Substitutions in a minibinder against a pyridoxamine 5'-phosphate oxidase N-terminal domain-containing protein

The starting design was a 65-residue minibinder that laid its third strand against a strand of its target, a pyridoxamine 5'-phosphate oxidase N-terminal domain-containing protein. All structures and changes in binding described here were computed, not measured.

Target sequence: MATWREFEDEAPELAAEVKRRFQLHESHVLATLRRDGAPRVSGSEVAFHDPDLVFGSMPDARKADDLRRDGRCAIHAHPADGDAKVAGVARELTDPAARAAAGAEPAGEDYAFRLDLTDAVLTTVDQERQLLIVQLWQPGRGVRITERH

Starting design: MKKYNYKILKAELDGFTIYFVYDLNHKEYDPVFVYDEDGKEIVDAGDFDGPSSLEELAELLKASQ

At the centre of the interface, binder P31 made a backbone hydrogen bond with target G43, while binder F33 rested against target S27, H28, V29, H78 and P79. The binder's acidic D23, E28 and D30 formed salt bridges with a target patch comprising R34, R40 and R62. Binder Y4, Y6 and V21 covered target A38, P39 and V41, and the binder loop from E41 to D49 ran past target E26, E45, M58 and K63. Each candidate was made from the template, the best design at that point, and compared with it.

1. Changing N to K at position 5 gave a candidate that underperformed in silico. Neither side chain at this loop position held a steady contact with the target. Elsewhere, binder Y35 lost its hydrogen bond to target H78, and binder E41 traded its contacts with target E26 for a hydrogen bond to S27, so the cost may have been indirect.

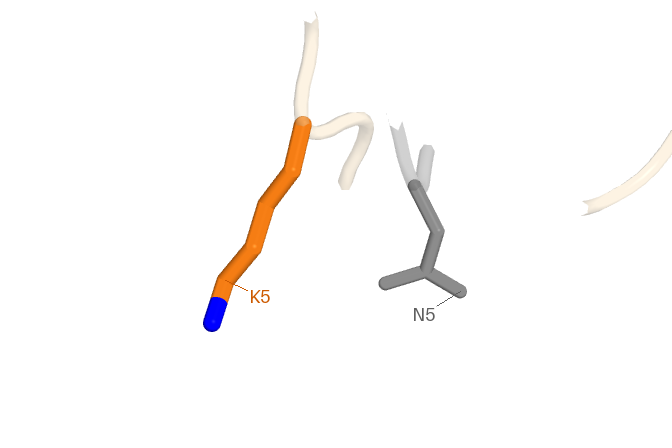
N to K at position 5, with the old side chain gray and the new one orange; target residues, blue in other close-ups, are too distant to be drawn. Each close-up shows one of several predicted models, with close polar atoms joined by dashes; the discussion ignores those that don't recur across predictions.

2. With Y to Q at position 6, the candidate roughly matched the template in silico and was not kept. In the first strand, tyrosine had lain against target P39 and hydrogen-bonded to its backbone. Glutamine gave up that bond but touched both P39 and V41, while binder E41 gained a hydrogen bond to target S27. These changes may have balanced out.

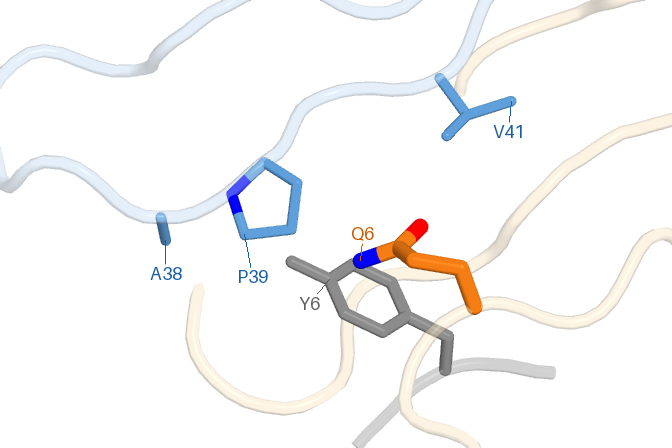
Y to Q at position 6, with target A38, P39 and V41.

3. Substituting E to N at position 41 made little difference in silico, and the template stayed. This loop glutamate had leaned on target E26 and hydrogen-bonded to its backbone. The shorter asparagine bonded to target S27 instead, and binder D44 lost its backbone hydrogen bond to target E45. A negative charge at position 41 therefore seemed dispensable.

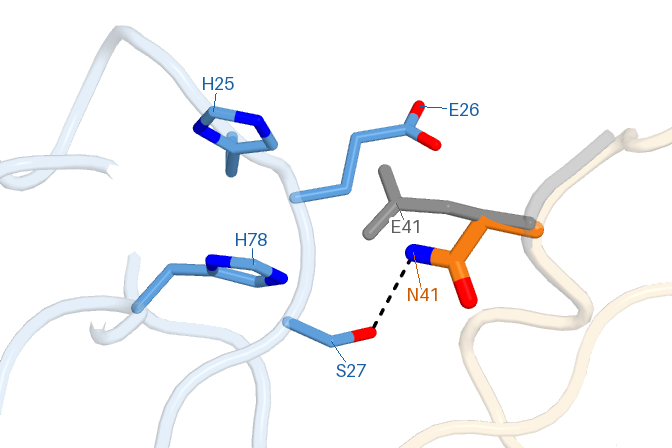
E to N at position 41, with target H25, E26, S27 and H78.

4. The candidate carrying D to K at position 23 underperformed by a wide margin in silico. Aspartate in the second strand had formed a salt bridge with target R34, whereas the lysine variant could not be placed reliably on the target. Reversing the charge probably turned an attraction to the arginine patch into repulsion.

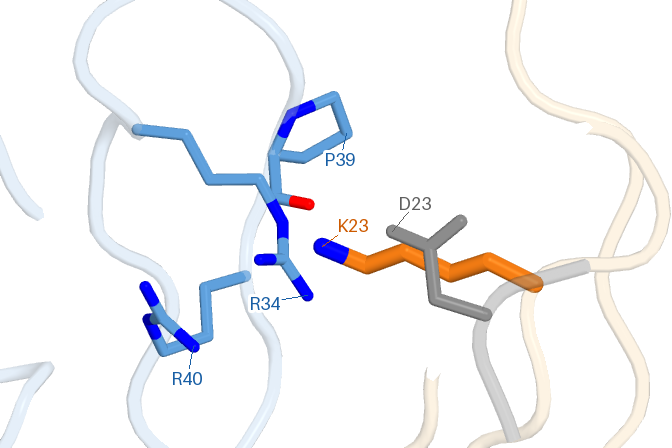
D to K at position 23, laid onto the earlier design's pose, with target R34, P39 and R40.

5. Next came Y to D at position 6, which underperformed in silico. Aspartate kept none of tyrosine's contacts with target P39. Binder Y35 also lost its bond to target H78, and binder E41 shifted from target E26 to S27. Since glutamine had been tolerated, position 6 appeared to need a side chain able to reach and cover P39, though not necessarily an aromatic one.

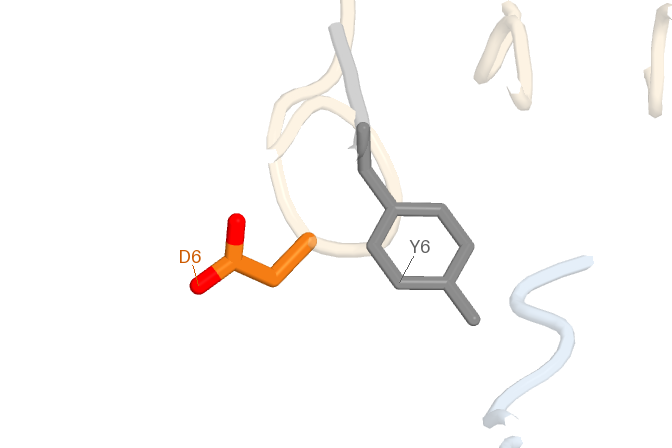
Y to D at position 6, with the old binder laid onto the new pose and no target residue near enough to draw.

6. When E to Q at position 41 was tried, the candidate underperformed in silico. Glutamine, similar in size to glutamate but uncharged, kept both the packing against target E26 and the hydrogen bond to its backbone. The contacts did not explain the decline, and neither did charge loss alone, since neutral asparagine had been tolerated.

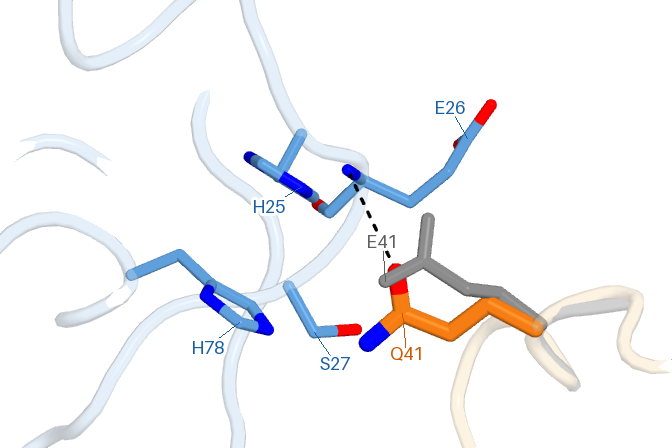
E to Q at position 41, with target H25, E26, S27 and H78.

7. The substitution E to I at position 41 underperformed severely in silico. Glutamate's contacts with target E26 gave way to a complex with no trustworthy arrangement. Isoleucine is branched and its side chain cannot form hydrogen bonds, which may explain why it fared worse than either amide on this polar surface.

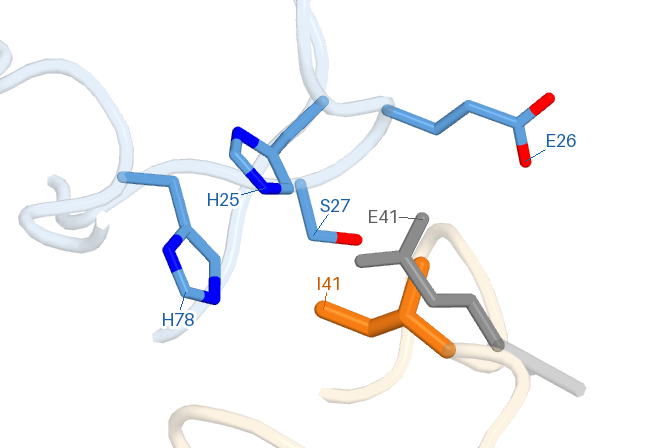
E to I at position 41, with target H25, E26, S27 and H78.

8. With P to A at position 51, the candidate outperformed the template in silico and replaced it. Neither loop residue touched the target steadily. Binder E41 exchanged its contacts with target E26 for a hydrogen bond to S27, and binder D44 lost its backbone bond to target E45. Removing proline may have relaxed the loop, but the contacts did not account for the gain.

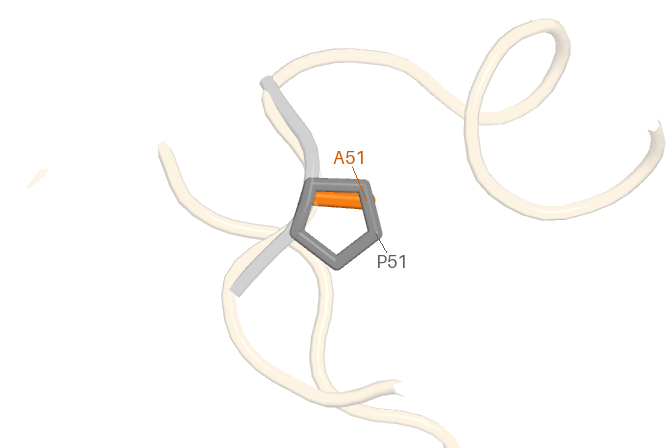
P to A at position 51, with no target residue near enough to draw.

9. Changing P to D at position 31 made the candidate underperform sharply in silico. Proline had paired its backbone with that of target G43, but with aspartate the binder's placement became uncertain. Aspartate could in principle accept the same bond, so proline's rigid shape or lack of charge probably mattered.

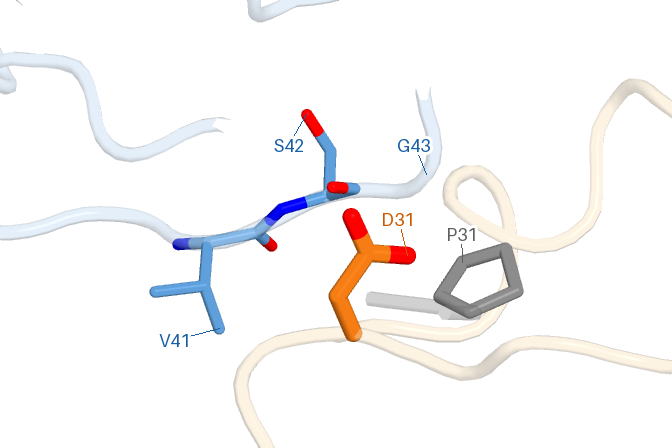
P to D at position 31, with target V41, S42 and G43.

10. A candidate with F to W at position 33 underperformed in silico. Tryptophan retained phenylalanine's packing against target S27, V29, H78 and P79 but lost H28. It added a hydrogen bond to the S27 backbone, and the backbone of binder G50 gained one to target R62. The smaller ring's fit was apparently worth more than these extra bonds.

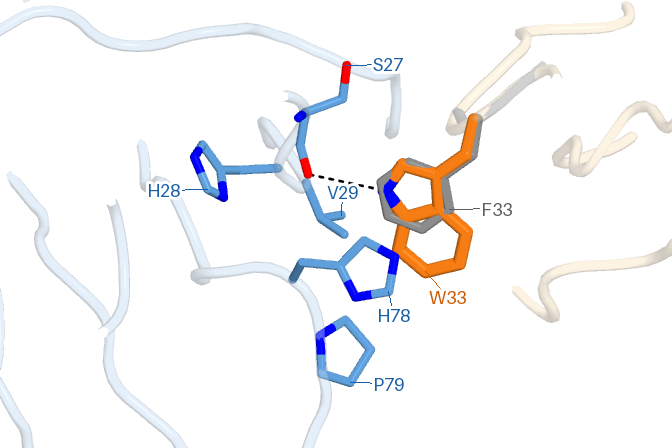
F to W at position 33, with target S27, H28, V29, H78 and P79.

11. The substitution D to N at position 44 performed on a par with the template in silico and was not adopted. Aspartate had sat near the like charge of target E45. Asparagine removed that pairing and bonded to E45 through its own backbone, while binder E41 moved from target S27 back to E26. The more favorable-looking chemistry brought no net predicted benefit.

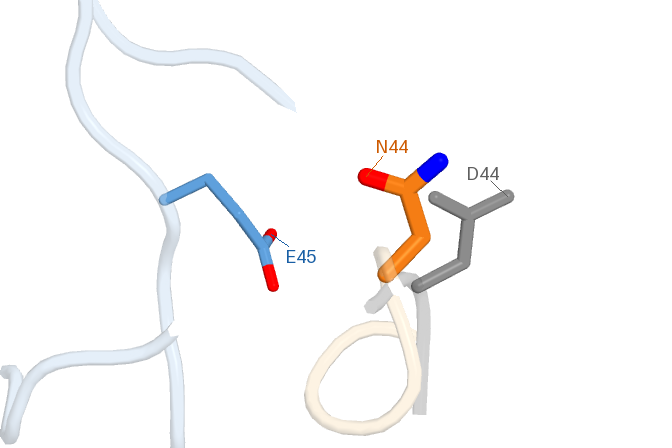
D to N at position 44, with target E45.

12. Trying K to A at position 2 left performance essentially unchanged in silico, so the template was retained. The lysine had formed a salt bridge and a hydrogen bond with target D36 in the starting design, but had no steady contact in this template. Alanine had none either, suggesting there was little to lose.

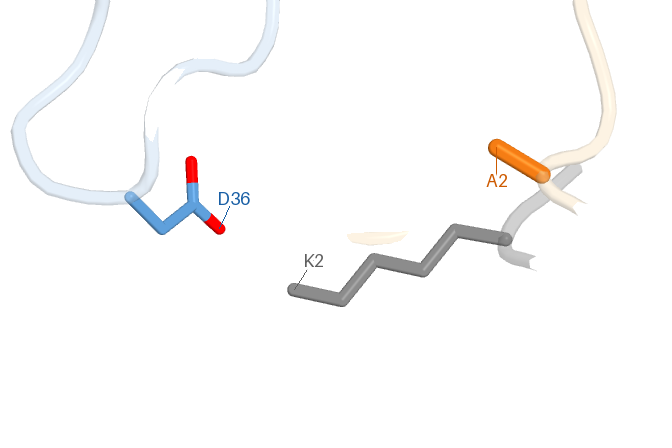
K to A at position 2, with target D36.

13. The candidate bearing F to V at position 20 outperformed in silico and became the template. Neither side chain at this second-strand position made a lasting target contact, leaving the gain unexplained by the interface. Valine generally suits strands and may have helped the binder's own fold.

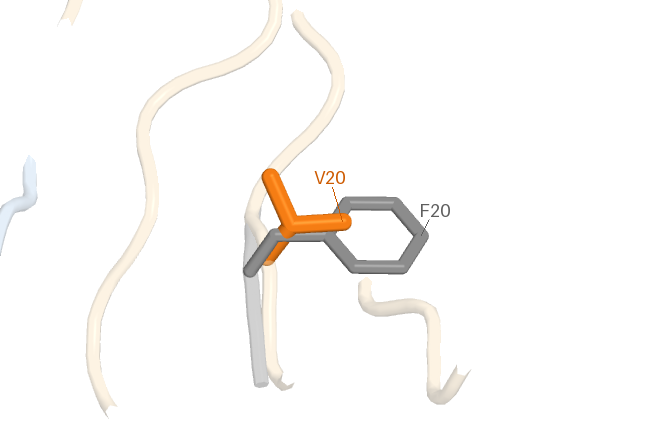
F to V at position 20, with no target residue near enough to draw.

14. Tried again, now alongside V20, D to N at position 44 outperformed in silico and was carried forward. Aspartate had no steady contact in this template, whereas asparagine made a backbone hydrogen bond to target E45. Binder E41 shed a like-charge approach to target E26, packed against that residue and bonded to the S27 backbone, while binder D49 gained contact with target A61. The substitution's value thus seemed to depend on its background.

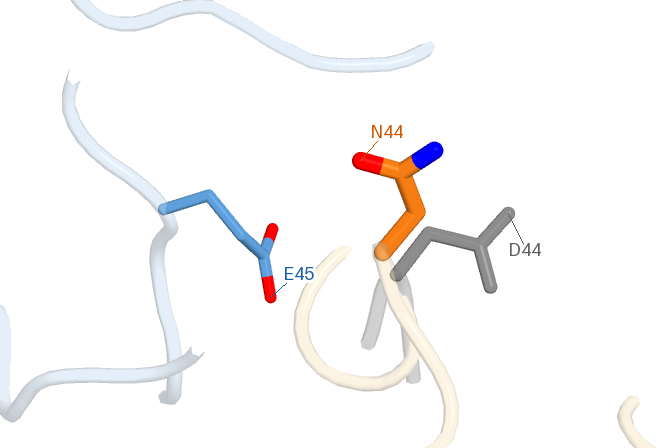
D to N at position 44, shown beside target E45.

15. With V to P at position 21, the candidate underperformed heavily in silico. Valine had rested against target V41, which proline only grazed. Proline also lacks a backbone amide hydrogen, so it may have disturbed the second strand as well as weakening this hydrophobic contact.

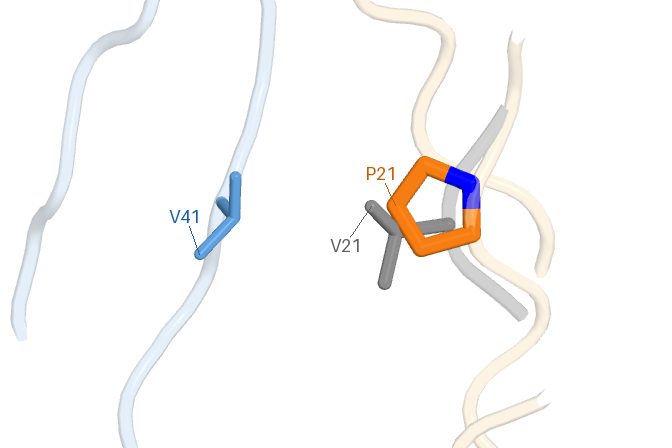
V to P at position 21, with target V41.

16. Substituting K to E at position 3 produced a candidate that outperformed in silico and took over as the template. Neither loop residue contacted the target consistently. A more negative binder may have better complemented the target's arginine patch at a distance, although no contact demonstrated this.

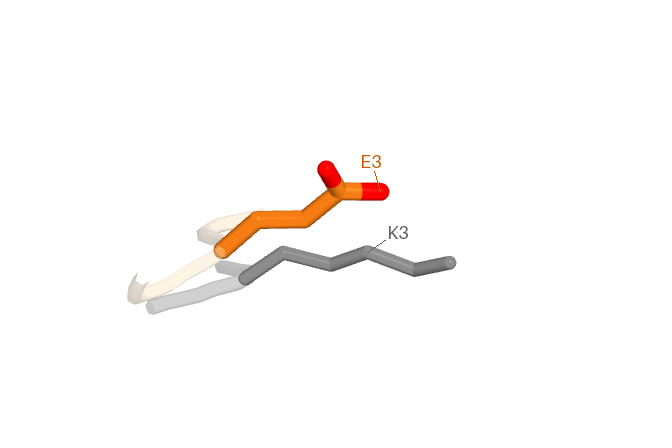
K to E at position 3, with no target residue near enough to draw.

The best design combined K to E at position 3, F to V at position 20, D to N at position 44 and P to A at position 51. It far outperformed the starting design in silico, and its interface was predicted with confidence.

Final design: MKEYNYKILKAELDGFTIYVVYDLNHKEYDPVFVYDEDGKEIVNAGDFDGASSLEELAELLKASQ

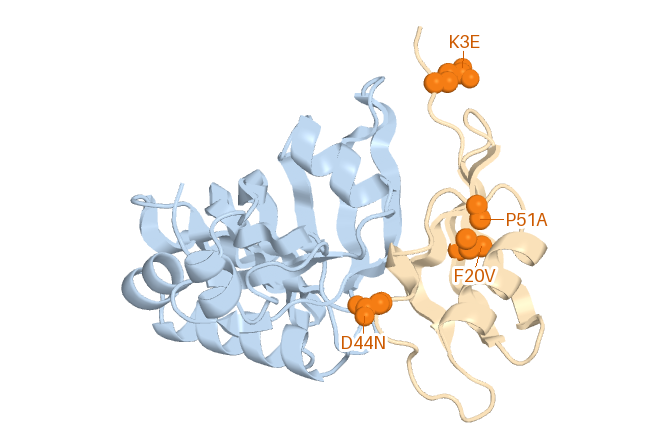
The final complex, with the target pale blue, the binder pale orange and the side chains that differ from the start as orange spheres.

Overall, the predictions favored acidic binder residues facing target R34, R40 and R62. Binder D23, E28 and D30 filled that role, although only D23 was varied. They also favored binder P31 opposite target G43, phenylalanine at binder position 33 against target H28, V29, H78 and P79, and binder V21 against target V41. Binder position 6 did best with tyrosine or glutamine covering target P39. In the binder's loop, glutamate or asparagine suited position 41, and neutral N44 beside target E45 helped once V20 was present. Binder D47, F48 and D49 held the region around target M58, R62 and K63 but went untested.

The predictions disfavored a positive charge at binder position 23, aspartate at 6 or 31, proline at 21, tryptophan at 33, and glutamine or especially isoleucine at 41. Predicted gains came from preserving the central contacts while changing surrounding positions that had no steady hold on the target.